Side-chain changes in a minibinder for DhaL

The target is DhaL, the ADP-binding subunit of bacterial dihydroxyacetone kinase.

Target sequence: MITKSHLIEWLRACDAIYTENKTYLTQLDTAIGDADHGNNMHRGFRKVGEQLDSLADKDIGALLKAVAMTLISTVGGASGPLYGTFFLQAAGKASGLNELNAAQMADVLEAGIGGIKMRGKASAGDKTMLDAFIPALEAFRTTPDDLQTALNNAADAAEKGAEDTIPLIARKGRASYLGERSRGHKDPGATSAAMMLRELAKAAEGDA

Starting binder sequence: NELKELLRNATTAEDFREAMRRARTYPADDEEELEIYDLMLAAFARVRREDPDLTEEDTEEMFDAILEYSQRIQQ

All structures and outcomes described here are computed predictions, and none has been confirmed by experiment.

The first design carries D64N, in helix 4 of the binder, where the original aspartate forms a salt bridge with target K65. With this mutation introduced, the predicted affinity for the target rises. The asparagine only grazes K65, so the contacts do not explain the gain, although they suggest that this salt bridge is dispensable. The D64N variant becomes the working design, on which the next mutation is made.

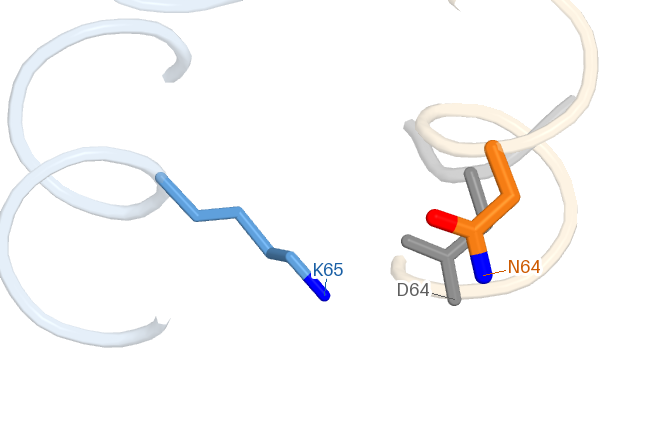
D64N beside target K65, with the old side chain in gray, the new one in orange and the target in blue. These views use one predicted model apiece and draw its polar contacts as dashes; the text follows the consensus of the predictions, so the two can differ.

In binder helix 3, L34M replaces a leucine that rests against target M118 and K121. For L34M, predicted binding is lower. The methionine keeps M118 but touches target R119 in place of K121. A flexible, unbranched chain may fit this patch less well than a compact, branched one. The working design keeps L34.

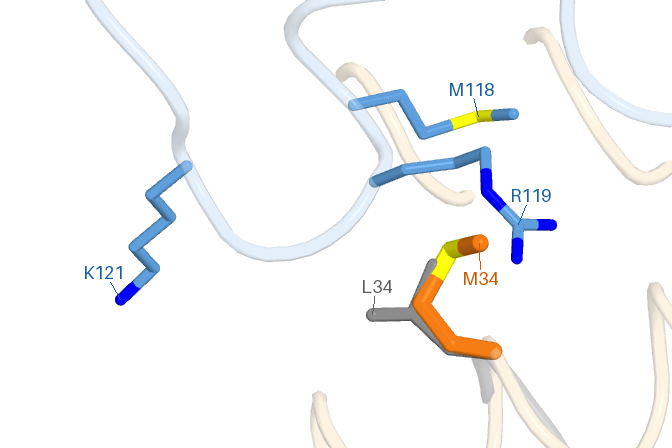
L34M with target M118, R119 and K121.

The next mutation, Q74R, changes a helix 4 glutamine that lies against target M118. This variant is predicted to bind less tightly than the working design. The arginine reaches target G114 as well as M118, while binder R48 gains packing against target S73 and binder N64 a hydrogen bond to target K65. The added contacts do not account for the loss, but a positive charge may be unwelcome on the largely nonpolar surface around M118. Q74 stays.

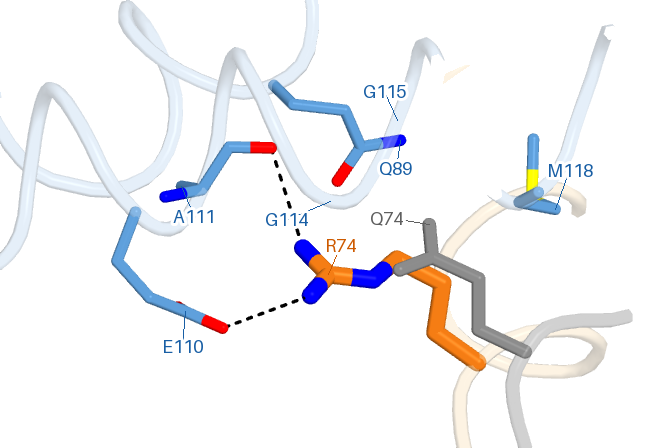
Q74R among target residues including Q89, G114, G115 and M118.

F44L shrinks a helix 3 phenylalanine that sits against target M69 and I72. The prediction for F44L is a gain in binding. The leucine makes only light contact with those residues, and the interface adjusts around it. Binder R48 gives up its hydrogen bond to target S73 and settles on target M69, binder E60 leans on target K65, and binder F63 shifts from target A68 to A91. Removing the bulky ring may let the helices seat more comfortably. F44L joins D64N in the working design.

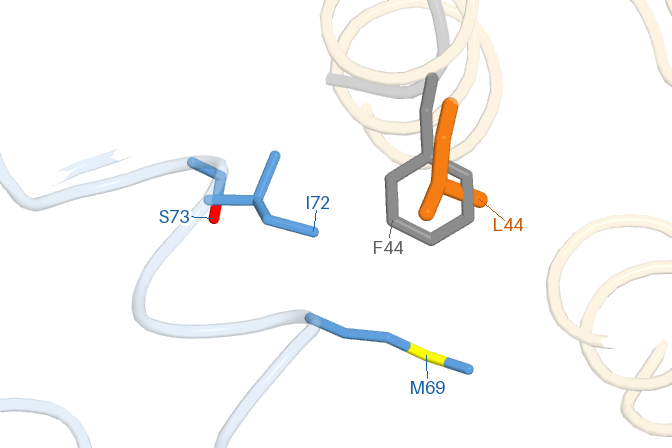
F44L with target M69, I72 and S73.

Q74N shortens the binder's glutamine by one carbon. In the current working design, Q74 hydrogen bonds to target Q89 and lies against target M118. With asparagine introduced, the computed affinity falls sharply. N74 loses the hydrogen bond and only skims target G114, G115 and M118, while binder F63 moves back from target A91 to A68. Since the amide group is unchanged, the likely problem is insufficient reach. The mutation is dropped.

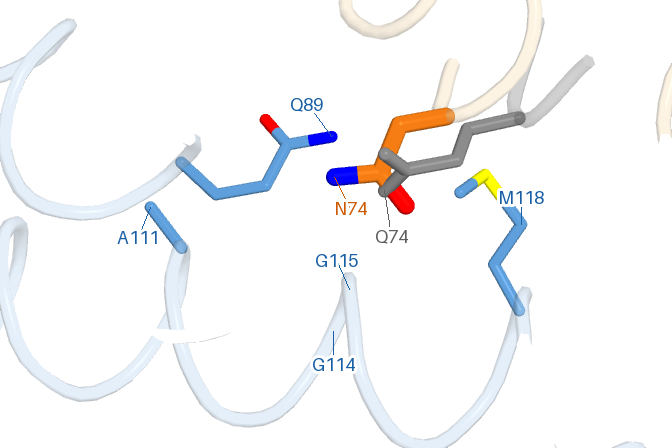
Q74N with target Q89, A111, G114, G115 and M118.

L67Y puts an aromatic ring in helix 4, where the binder's leucine contacts target L88 and Q89. For L67Y, modelled binding is about steady. The tyrosine retains these contacts and extends to target G92, and binder Q71 gains a hydrogen bond to target Q89. There seems to be room for a larger side chain, with no clear reward for filling it. The working design keeps L67.

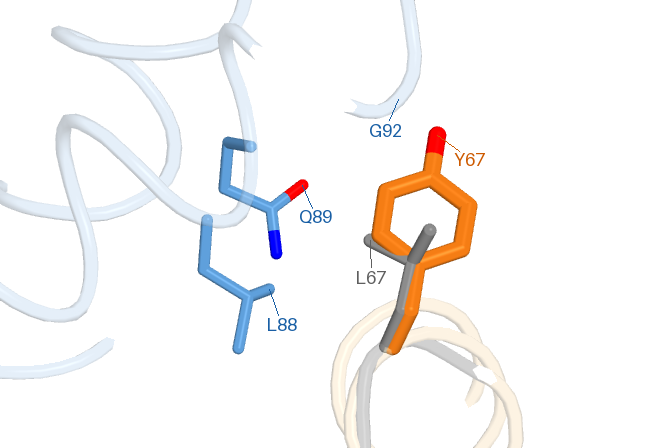
L67Y beside target L88, Q89 and G92.

In helix 3, A45Q replaces a small alanine that nestles against target S73. Taken alone, this mutation is expected to make binding far weaker than in the working design. The glutamine hydrogen bonds to the backbone of target M69 and presses on target I72 and S73. However, binder L41 loses contact with target P81, and binder I66 with target L88. The longer chain probably acts as a wedge, making local contacts at the expense of hydrophobic packing elsewhere. A45 is retained.

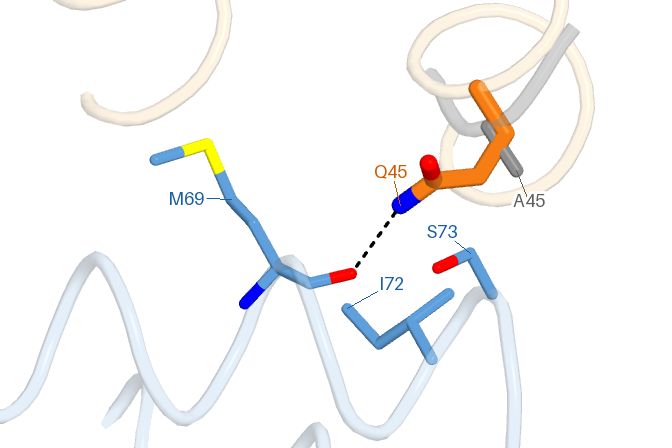
A45Q facing target M69, I72 and S73.

R48K exchanges one positive residue for another in helix 3, where the arginine lies along target M69. The computed result is a loss of binding. The lysine only brushes target M69 and S73. Charge alone therefore seems insufficient, and arginine's greater length and flat guanidinium group may provide packing that lysine cannot. R48 remains in place.

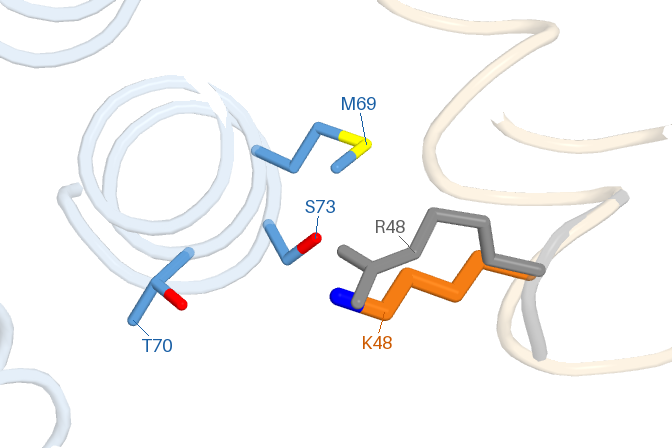
R48K with target M69, T70 and S73.

L67I replaces the binder leucine that contacts target L88 and Q89 with its isomer. With this mutation, predicted affinity drops steeply. The isoleucine still meets L88 but no longer packs against Q89. Leucine and tyrosine both branch farther from the backbone and both reach Q89, so branching at the beta carbon probably puts the bulk in an unhelpful place, and it may also suit the helix less well. The working design is unchanged.

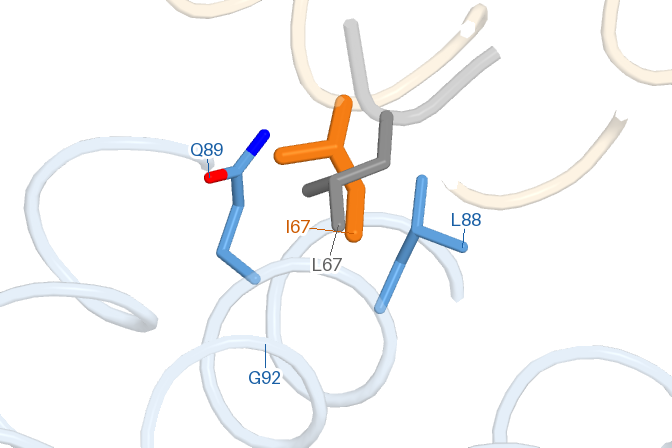
L67I beside target L88, Q89 and G92.

S70R introduces a long, charged side chain in helix 4, where the serine hydrogen bonds to target Q89 and touches target M118. For S70R, predicted binding is much lower. The variant cannot be placed reliably on the target, so its contacts are unknown. A plausible reading is that arginine is too large for the space serine occupies and also sacrifices its hydrogen bond. S70 is kept.

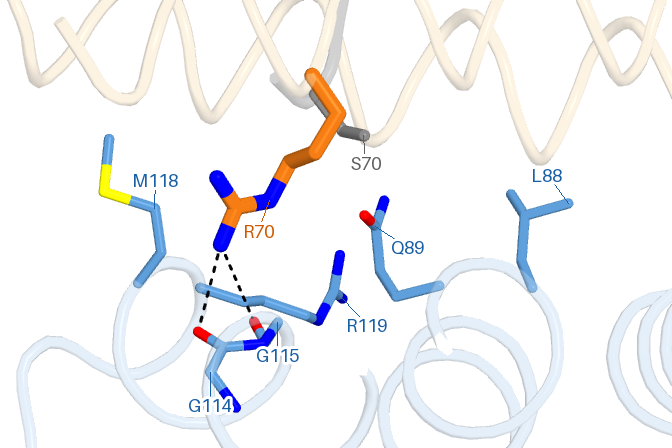
S70R with nearby target residues, including L88, Q89, M118 and R119.

D38S removes a negative charge from helix 3, where the aspartate lies against target R119 and forms a salt bridge with it. The prediction is a large loss of binding. No dependable arrangement of the complex emerges. Serine is short and neutral and cannot replace the ion pair, which suggests that this salt bridge matters much more than the one given up at binder position 64. The working design retains D38.

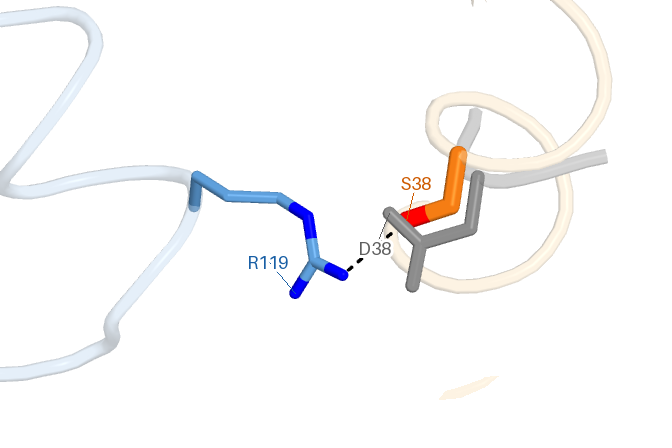
D38S opposite target R119.

Next to it on the binder, Y37R replaces a tyrosine that hydrogen bonds to target T85 and fits against T85, M118 and R119. With arginine introduced, the modelled affinity falls a long way. The binding geometry is too uncertain to assign new contacts. Losing the ring probably removes a broad packing surface, and the new positive charge may be repelled by target R119. Y37 stays.

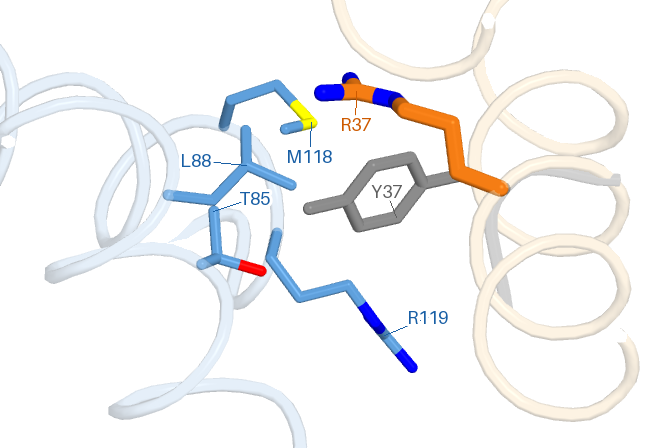
Y37R, laid onto the working design's pose, with target T85, L88, M118 and R119.

E18R reverses a charge in binder helix 2, at a glutamate with no consistent target contact. For E18R, computed binding is essentially unchanged. The arginine likewise finds no lasting partner, although binder F63 regains contact with target A68. The position probably lies too far from the interface for its charge to matter much. The mutation is not carried forward.

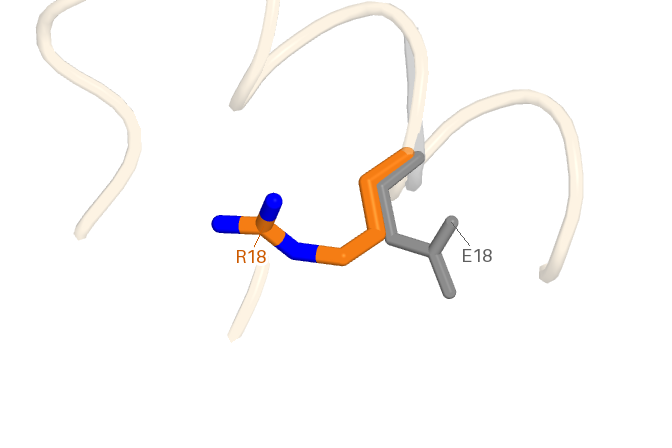
E18R, with no target residue close enough to be drawn.

E60D shortens a helix 4 glutamate that both leans on target K65 and forms a salt bridge with it. This variant is expected to bind more tightly than the working design. The aspartate keeps the salt bridge without the packing, and binder E56 picks up a salt bridge to target K58. The shorter acid may hold the lysine with less loss of flexibility, or let this end of the helix sit more favorably. E60D is added to the working design.

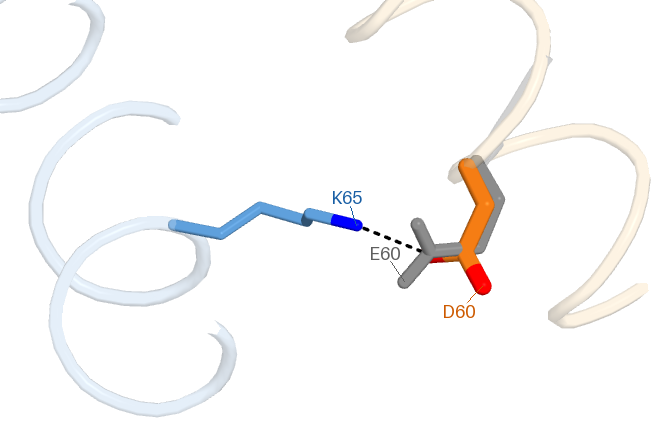
E60D beside target K65.

Another design combines L34I in helix 3 with Q74M in helix 4. Beforehand, binder L34 contacts target M118, R119 and K121, and binder Q74 contacts target M118. Taken together, the mutations are predicted to give tighter binding than the working design. I34 keeps the leucine's partners, while M74 spreads across target Q89, G114, G115 and M118. Methionine offers the reach that asparagine lacks without the charge of arginine, which could suit this shallow surface. Neither mutation is tested alone, however, so the gain cannot be assigned to either, and both are kept.

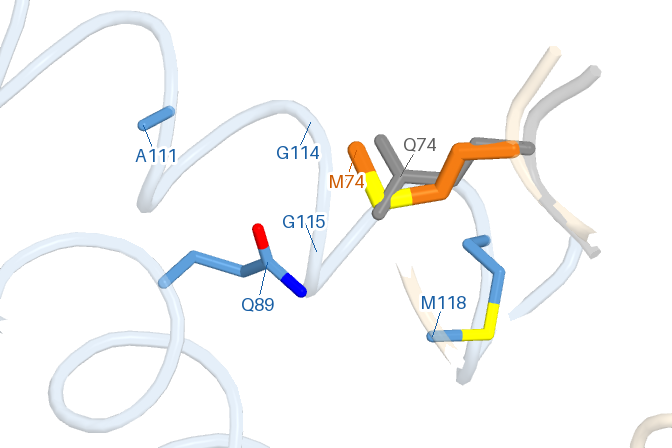
Q74M with target Q89, A111, G114, G115 and M118.

The best design overall thus carries L34I, F44L, E60D, D64N and Q74M. It is predicted to bind far better than the starting binder, and its interface is modelled with confidence.

Final binder sequence: NELKELLRNATTAEDFREAMRRARTYPADDEEEIEIYDLMLAALARVRREDPDLTEEDTDEMFNAILEYSQRIMQ

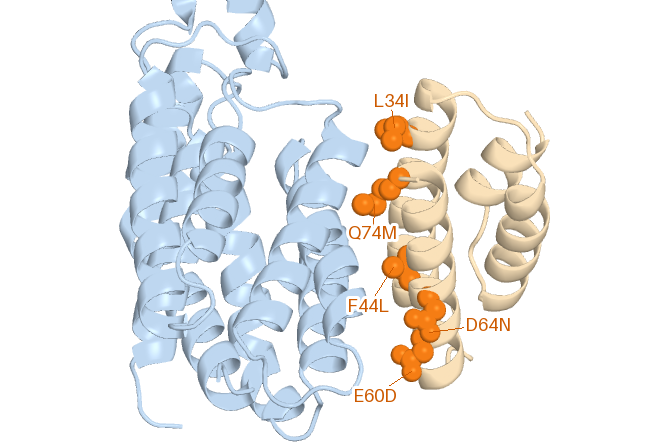
The whole final complex, with the target in pale blue, the binder in pale orange and the side chains changed by L34I, F44L, E60D, D64N and Q74M as orange spheres.

The predictions favor a binder that meets DhaL with a largely hydrophobic face on helices 3 and 4, supported by well-placed polar groups. Around target T85, M118 and R119, they favor tyrosine at binder position 37, an acid at 38 and a branched nonpolar residue at 34. Near target L88, Q89 and M118, they favor a small hydrogen-bonding residue at binder position 70, leucine or tyrosine at 67, and a long, uncharged chain at 74. Binder L41, T59, F63, I66 and I73 supply further packing, though no alternatives are tested there.

Along target M69, I72 and S73, the preferred binder residues are leucine over phenylalanine at 44, a small alanine at 45 and arginine at 48. Near target K65, a short acid at binder position 60 and a neutral amide at 64 do best. The predictions argue against adding bulk at binder positions 45 or 70, shortening the side chains at 48 or 74, placing isoleucine at 67 or methionine at 34, introducing arginine at 37 or 74, and removing the acid that pairs with target R119.